Student: The target is an exonuclease, or possibly one domain of it. What is its site like?

Tutor: The site combines strands and loops near the N terminus with others from further along the chain and some helical surface. All the structures and outcomes we discuss are computed, so they are plausible predictions that no measurement has confirmed.

Student: The target sequence is: MIFTNSITGVNVYDMEQGSDDWKLHRLGVVTASRAHDIIKTGKAKGSYSESRKAYMLELIAQVCTGLVPDSASFKQAEWGHENEPLAREAYEALEFVSVNQCGLIYSDESMRCAISPDGIMEDRGLEIKNPFTSQVHIATLLDGKIKPEYVTQCQYSLWVTGLDRWDFASFDWRMRGRPENRLVVIPQYRDEEVMARFDEEIPKFCAEMDEALERLGFKFGQQWERI

The starting binder, a nanobody, is: EVQLVESGGGLVQPGGSLRLSCAASGFKFKHFVMSWVRQAPGKGLEWVATISKDGSKTDYVDSVQGRFTISRDNAKKSLYLQMNSLRAEDTAVYYCARVTINFVTNTLKITKRGQGTLVTVSS

Folding the sequences together gives this model.
Amino acid sequence: MIFTNSITGVNVYDMEQGSDDWKLHRLGVVTASRAHDIIKTGKAKGSYSESRKAYMLELIAQVCTGLVPDSASFKQAEWGHENEPLAREAYEALEFVSVNQCGLIYSDESMRCAISPDGIMEDRGLEIKNPFTSQVHIATLLDGKIKPEYVTQCQYSLWVTGLDRWDFASFDWRMRGRPENRLVVIPQYRDEEVMARFDEEIPKFCAEMDEALERLGFKFGQQWERI
Amino acid sequence: EVQLVESGGGLVQPGGSLRLSCAASGFKFKHFVMSWVRQAPGKGLEWVATISKDGSKTDYVDSVQGRFTISRDNAKKSLYLQMNSLRAEDTAVYYCARVTINFVTNTLKITKRGQGTLVTVSS
């Protein structure tokens, strides 16, 4: 049964990814590419990684300043952005589907957690990687090897959306010979242990962030207020 | 496995009240938007009410607006439907439903439903 109503449980903003509005709406928000930093363990048993602290400070700074962070790795980001339309087109051809785009999907009205999917479909989402280094793509083709942080990205996207499937796609147009070697698709399904980790760790991370913000005289949401 | 078990149905006179309950198990209940749907004798499924993951937003079909209240308790993994001012046309089997969002069409799709509980509104 399919029906419409005003309740989605997830906010969707129809804005162009990479636009100023898109960047502003992401300020202070937990996103898919950094979700692994929240659940990654440190060297000491039972501890958190240093990257968790670093990510929290980045988000706190975004709330306190209202400024879009500068990117230090433009080459890899530009490569991914430039190749994403080709990858999406190849995916559509392979899967016989139309892939839709949206700017942001929030997990709920608190706007604390969001994704920027590379594609969205009736029954699944799409995460595209265009590795700058072709051996990363080849490892995925030959062995099904996916970086753990990319698996975590897909799981976070499932956690945010409530969907059952997220396709991971690796694309490299530089592959010569058989065109089918340019794209490999590996479906990702909900991992309930990872879902439980997100249920525990993301609210804890946000609460710690809010305590730090309060100490500095700030509240989450102030990054979007006009000065 | 994923289970949804409804209870609280029965025979009631017009103008009466019933409270339906649904016990969920085998999945992360709080991660899902939930709905009540119903099926009158000889008819198809009709959407009745939907509630957001945290319970903060609700929506109802026009015919039950103001009479029915959907609620949830995520700690108890339970969904509820308070039905007041019942009418003969409310007679149906009521189903607890787990739904997912079709983000392309902004529609909801039932991914799982229970066996249902019969509500009969009759003089």
């Amino acid at each position: 049964m399919i029906f419409t109503n005003s309740i989605t449980g997830v906010n969707v903003y129809d804005m162009e990814q990479g636009s100023d509005d898109w960047k502003l709406h992401r300020l202070g928000v937990v996103t898919a590419s950094r979700a692994h930093d929240i659940i990654k363990t440190g060297k000491a048993k039972g501890s958190y990684s240093e990257s968790r602290k670093a990510y929290m400070l980045e988000l706190i700074a975004q709330v306190c300043t209202g400024l879009v962070p500068d990117s230090a790795s433009f080459k890899q980001a530009e490569w991914g952005h430039e190749n994403e339309p080709l990858a999406r087109e190849a995916y559509e051809a392979l899967e016989f589907v139309s892939v839709n785009q949206c700017g942001l999907i929030y997990s709920d009205e608190s706007m604390r957690c969001a994704i920027s999917p590379d594609g969205i479909m009736e029954d699944r989402g799409l995460e595209i990687k265009n590795p700058f280094t072709s051996q990363v793509h080849i490892a995925t083709l030959l062995d099904g090897k996916i970086k753990p942080e990319y698996v975590t990205q897909c799981q976070y996207s499932l956690w945010v959306t409530g969907l059952d499937r997220w396709d991971f796609a690796s694309f490299d147009w530089r592959m010569r010979g058989r065109p089918e070697n340019r794209l490999v698709v590996i479906p990702q399904y909900r991992d309930e242990e990872v879902m439980a980790r997100f249920d525990e760790e993301i609210p804890k991370f946000c609460a710690e962030m809010d305590e730090a913000l309060e100490r500095l005289g700030f509240k989450f949401g102030q990054q979007w207020e006009r000065i | 496995e994923v289970q949804l078990v409804e209870s609280g149905g029965g025979l009631v006179q017009p103008g009466g009240s019933l409270r339906l309950s649904c016990a969920a198990s085998g999945f992360k209940f709080k991660h899902f938007v939930m709905s009540w749907v119903r099926q009158a004798p000889g008819k198809g499924l009709e959407w009745v009410a939907t509630i957001s993951k945290d319970g903060s937003k609700t929506d109802y079909v026009d015919s039950v607006q103001g009479r029915f209240t959907i609620s949830r308790d995520n700690a108890k993994k339970s969904l509820y439907l308070q039905m007041n001012s019942l009418r003969a046309e409310d007679t149906a089997v009521y189903y607890c439903a787990r739904v997912t969002i079709n983000f392309v069409t902004n529609t909801l799709k039932i991914t799982k439903r229970g066996q249902g509980t019969l509500v009969t509104v009759s003089s």

Numbering runs sequentially along each chain, with no antibody scheme. Each step is compared with the incumbent, the best design so far. What's the binding verdict on V104L, in CDR3?

Tutor: Favorable: predicted binding is stronger, and this becomes the incumbent. Valine lies against target N100 and M121, while leucine keeps only N100. Elsewhere, binder V33 gains target I7 and T8, and binder K57 hydrogen bonds to the backbone of target S6, but binder K30, L45 and W47 lose contacts. The longer side chain may settle the nanobody differently, since the local contacts alone don't explain the gain.

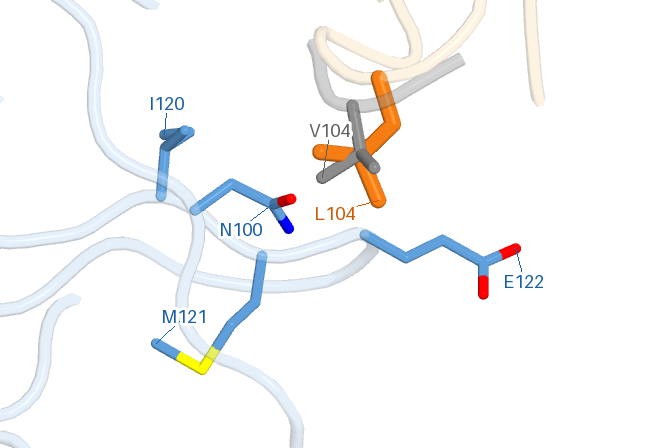
V104L near target N100, I120, M121 and E122, with the old side chain in gray, the new one in orange and target residues in blue. The close-ups each come from a single predicted structure, whose polar contacts are dashed; the text follows the consensus of the predictions, so the two can differ.

Student: If L104N were adopted, would it be worth keeping?

Tutor: No, predicted binding declines sharply, so leucine stays. Leucine rests on target N100, whereas the asparagine variant cannot be placed reliably. The two are similar in size, which suggests that this position needs a nonpolar surface.

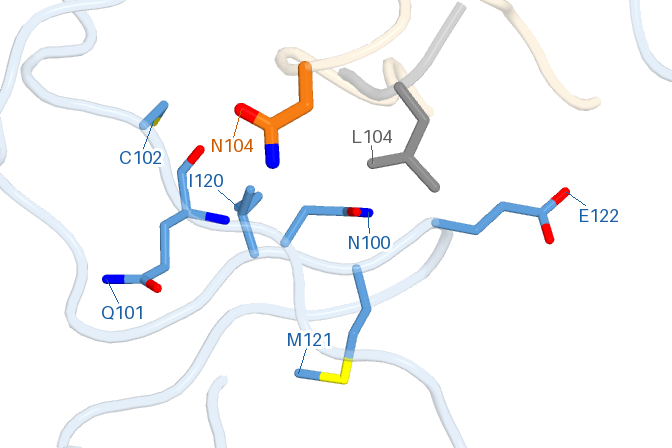
L104N with target N100, Q101, C102, I120, M121 and E122.

Student: Does F32H, in CDR1, weaken or strengthen the grip?

Tutor: Neither, the modelled grip is essentially unchanged, and the incumbent keeps F32. Phenylalanine leans on target R190, while the smaller, more polar histidine only grazes target D164 and R190. Other contacts shift both ways and may cancel: binder L104 gains target M121, for example, while binder V33 loses target T8.

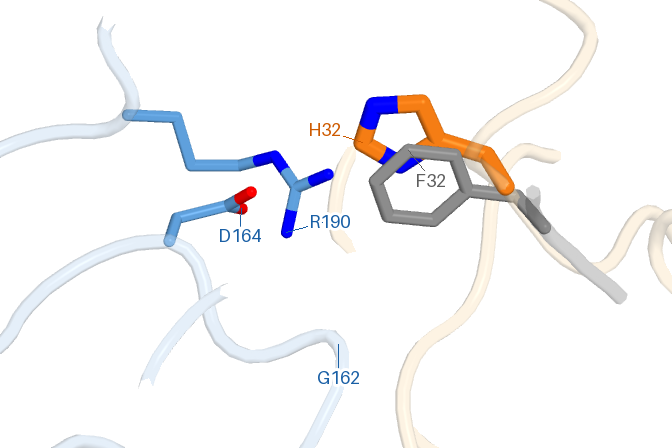
F32H with target G162, D164 and R190.

Student: True or false: with N102Q, in CDR3, the nanobody no longer binds as well as the incumbent.

Tutor: True, it is predicted to bind less well, so N102 stays. Asparagine just brushes target E122, and glutamine yields no dependable pose. The extra length may fit the loop poorly, but so light a contact doesn't establish a reason.

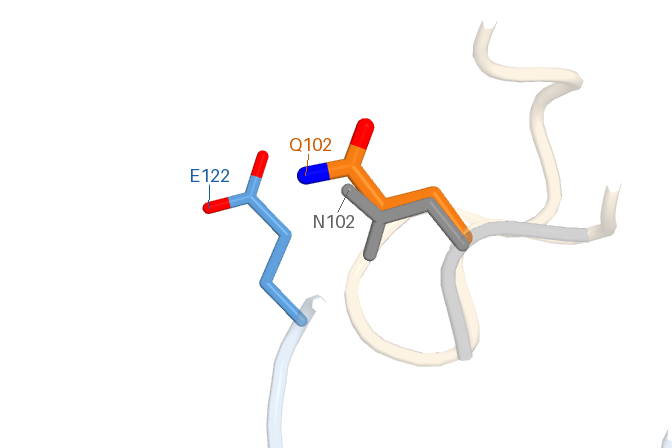
N102Q beside target E122.

Student: What's the verdict on F27H, in CDR1?

Tutor: Indifferent: no real change in predicted binding, and F27 is retained. Phenylalanine scarcely reaches target E192, and histidine makes no lasting contact. There is probably little interaction here to lose.

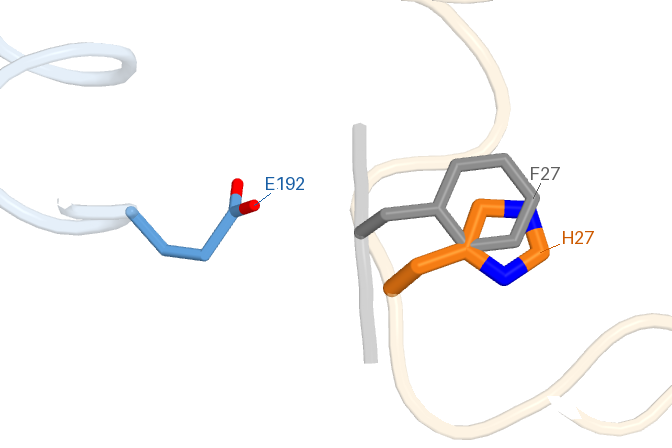
F27H beside target E192.

Student: Would H31V, also in CDR1, be worth keeping?

Tutor: No, computed binding falls steeply, and the incumbent stands. Histidine both hydrogen bonds to target D199 and rests against it, while valine leaves the pose uncertain. A valine side chain cannot donate a hydrogen bond to that carboxylate, which may account for the loss.

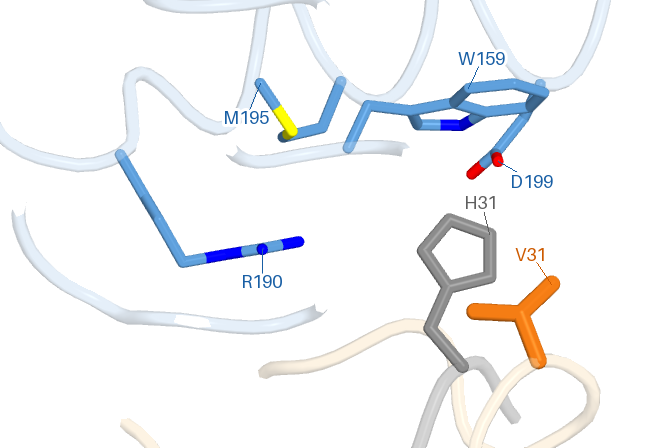
H31V with target W159, R190, M195 and D199.

Student: Does H31N weaken or strengthen the grip?

Tutor: Neither, the predicted grip is about the same, so H31 remains. Asparagine gives up the packing against target D199 but keeps a hydrogen bond to it. Set beside valine, this suggests that the bond matters more than the ring.

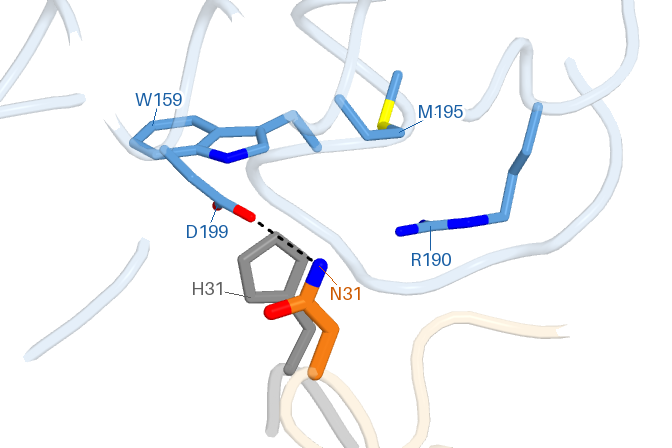
H31N with target W159, R190, M195 and D199.

Student: True or false: with H31D, binding falls short of the incumbent's.

Tutor: True, predicted binding is far weaker, and the mutation is dropped. Histidine's hydrogen bond to target D199 gives way to a complex with no trustworthy pose. Aspartate is shaped like asparagine but is negative and lacks its donor group, so target D199 probably repels it.

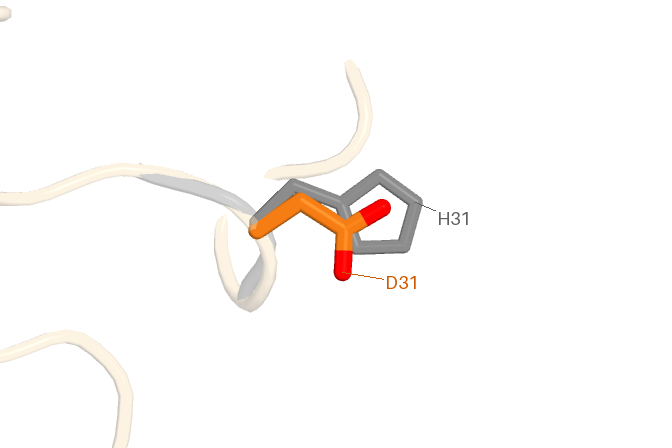
H31D, with the old binder laid onto the new pose.

Student: What's the binding verdict on I101L, in CDR3?

Tutor: Favorable: modelled binding is stronger, making V104L+I101L the incumbent. Isoleucine touches target F3 and N5, and leucine keeps both while adding target V10. Moving the branch further from the backbone seems to suit this largely hydrophobic patch. Binder K57 also gains target I7 and binder L104 gains target M121, although binder K109 loses a hydrogen bond to the backbone of target E122.

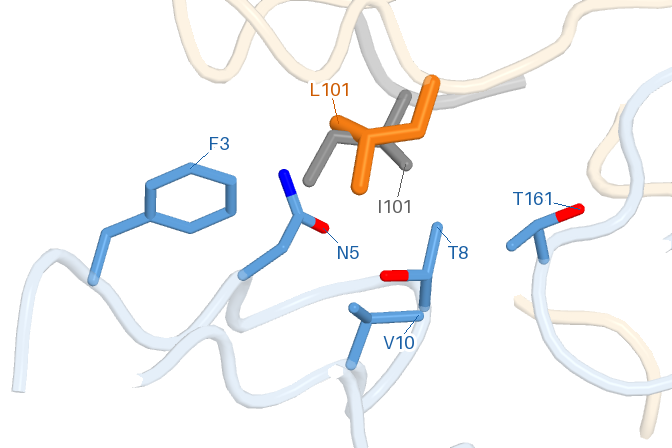
I101L with target F3, N5, T8, V10 and T161.

Student: If N102D were adopted, would it be worth keeping?

Tutor: No, expected binding declines greatly, so asparagine stays. Its light touch on target E122 is replaced by a negative charge close to that glutamate, and binder L104 loses target M121 and E122. Repulsion between the carboxylates is the likely cause, though charge cannot explain the earlier result with neutral glutamine.

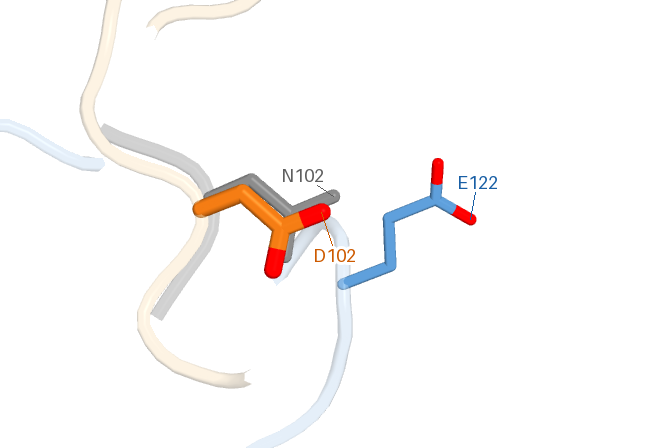
N102D beside target E122.

Student: On the present incumbent, does H31D weaken or strengthen the grip?

Tutor: It weakens the predicted grip severely, and H31 is kept. Histidine here hydrogen bonds to target R190 and D199 and lies against target M195 and D199. Aspartate again gives no reliable pose, consistent with a charge conflict that I101L does not relieve.

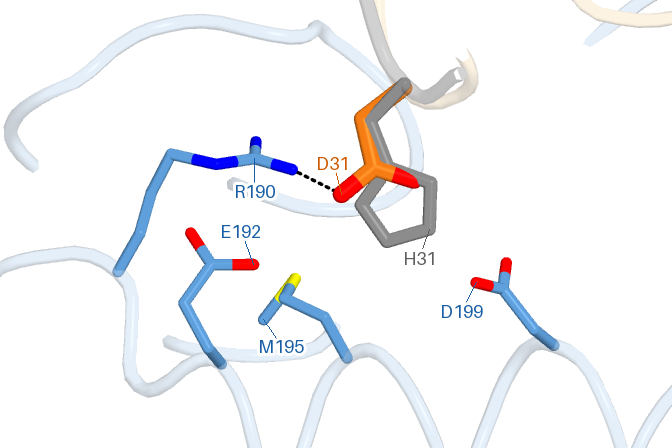
H31D with target R190, E192, M195 and D199.

Student: True or false: with K109R, in CDR3, the nanobody binds less well than the incumbent.

Tutor: False; it is predicted to bind better, and K109R joins the incumbent. Lysine forms a salt bridge with target E122, whereas arginine lies against target E122 and D123 without that bridge. Its broad, flat, positive group may cover this acidic loop better. Binder H31 also gains a hydrogen bond to target E192, and binder N102 settles against target E122, so the benefit may be partly indirect.

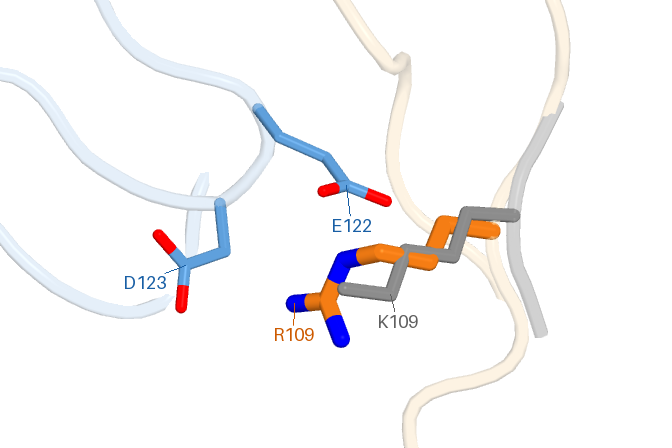
K109R with target E122 and D123.

Student: What's the verdict on N106F, in CDR3?

Tutor: Unfavorable: computed binding is weaker, so N106 stays. Asparagine touches target F3 and hydrogen bonds to target N5. Phenylalanine spreads over target F3, T4, N5 and V12 but cannot make that bond. Binder V33 gains target T8, while binder L101 loses target F3 and the contacts just gained by binder H31 and N102 disappear. The wider coverage apparently fails to repay those losses.

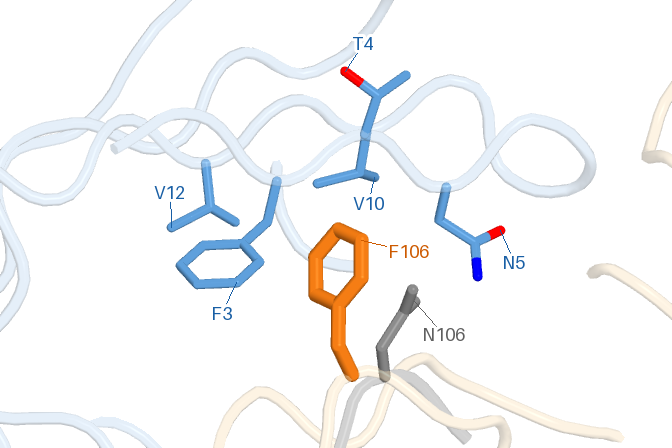
N106F with target F3, T4, N5, V10 and V12.

Student: Would K28L, in CDR1, be worth keeping?

Tutor: Yes, predicted binding improves, and K28L enters the incumbent. Both side chains rest against target E192, and binder H31 loses its hydrogen bond to that residue. Lysine has no salt bridge here, so its charge may be dispensable, but the contacts don't explain the improvement.

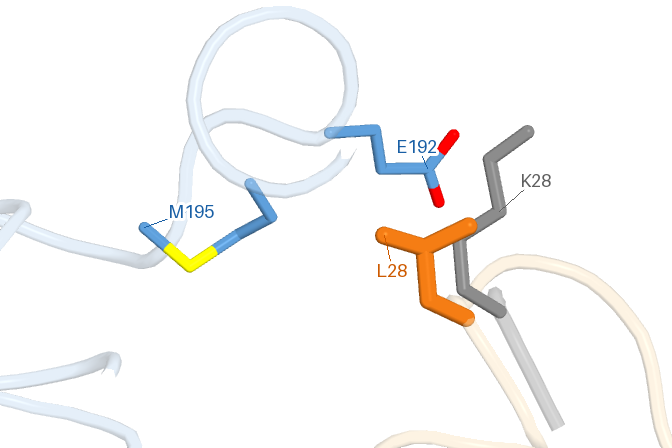
K28L with target E192 and M195.

Student: With K28L in place, does N106F weaken or strengthen the grip?

Tutor: It weakens the modelled grip greatly, and the incumbent is unchanged. Phenylalanine keeps target F3 and reaches target V12, but forfeits asparagine's hydrogen bond to target N5. Binder T50 loses target I7, and binder L101 again loses target F3. In both backgrounds, the ring seems to disturb a neighbor's packing as well as removing a polar bond.

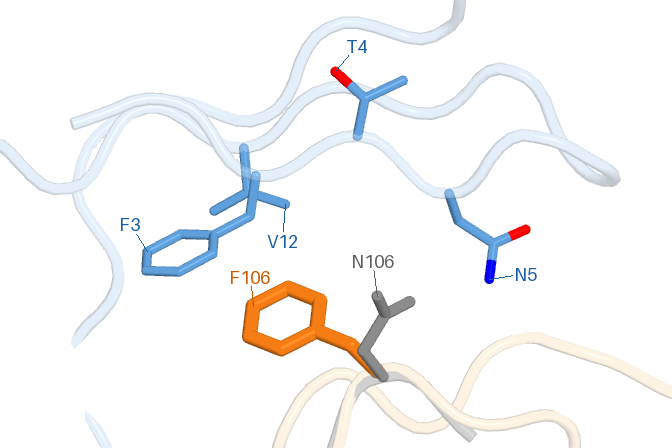
N106F with target F3, T4, N5 and V12.

Student: Which design comes out best overall?

Tutor: The one with K28L+I101L+V104L+K109R. It is predicted to bind far better than the start, and its interface is modelled with confidence. Its sequence is: EVQLVESGGGLVQPGGSLRLSCAASGFLFKHFVMSWVRQAPGKGLEWVATISKDGSKTDYVDSVQGRFTISRDNAKKSLYLQMNSLRAEDTAVYYCARVTLNFLTNTLRITKRGQGTLVTVSS

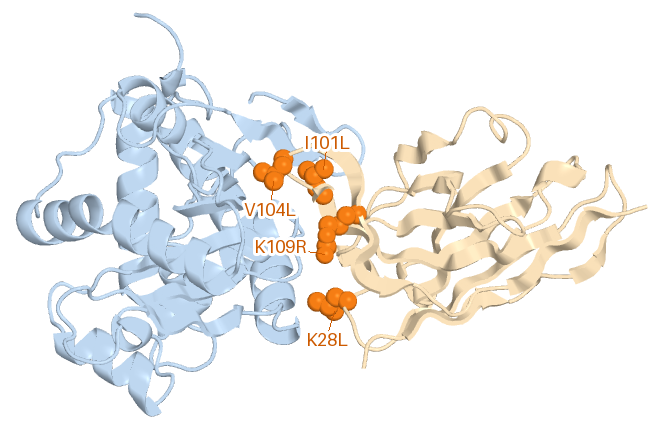
The whole final complex, with the target in pale blue, the binder in pale orange and the side chains of K28L+I101L+V104L+K109R as orange spheres.

Student: So what does this target want from a binder?

Tutor: The predictions favor a hydrophobic center in CDR3. Binder L101 covers target F3, N5 and V10, and binder L104 meets target N100, M121 and E122, with leucine preferred among the residues tried at each. Binder F103 nestles among target V10, V12, I105, I120, T161 and L163, though no step tests it. Binder V33, T50 and S52, also untested, gather around target I7.

Around that center, the predictions favor polar side chains suited to a largely acidic rim. On the binder, that means a hydrogen bond donor, histidine or asparagine, at 31 for target D199, asparagine at 102 beside target E122, and arginine at 109 by target D123. Binder K30 and R98 add salt bridges to target D199 and D164, respectively, and binder N106 supplies the hydrogen bond to target N5. Leucine is favored over lysine at binder position 28, while 27 and 32 tolerate histidine without benefit.

The predictions argue against aspartate at binder positions 31 and 102, valine at 31, glutamine at 102 and asparagine at 104. They also disfavor phenylalanine at 106, even when it touches more of the target.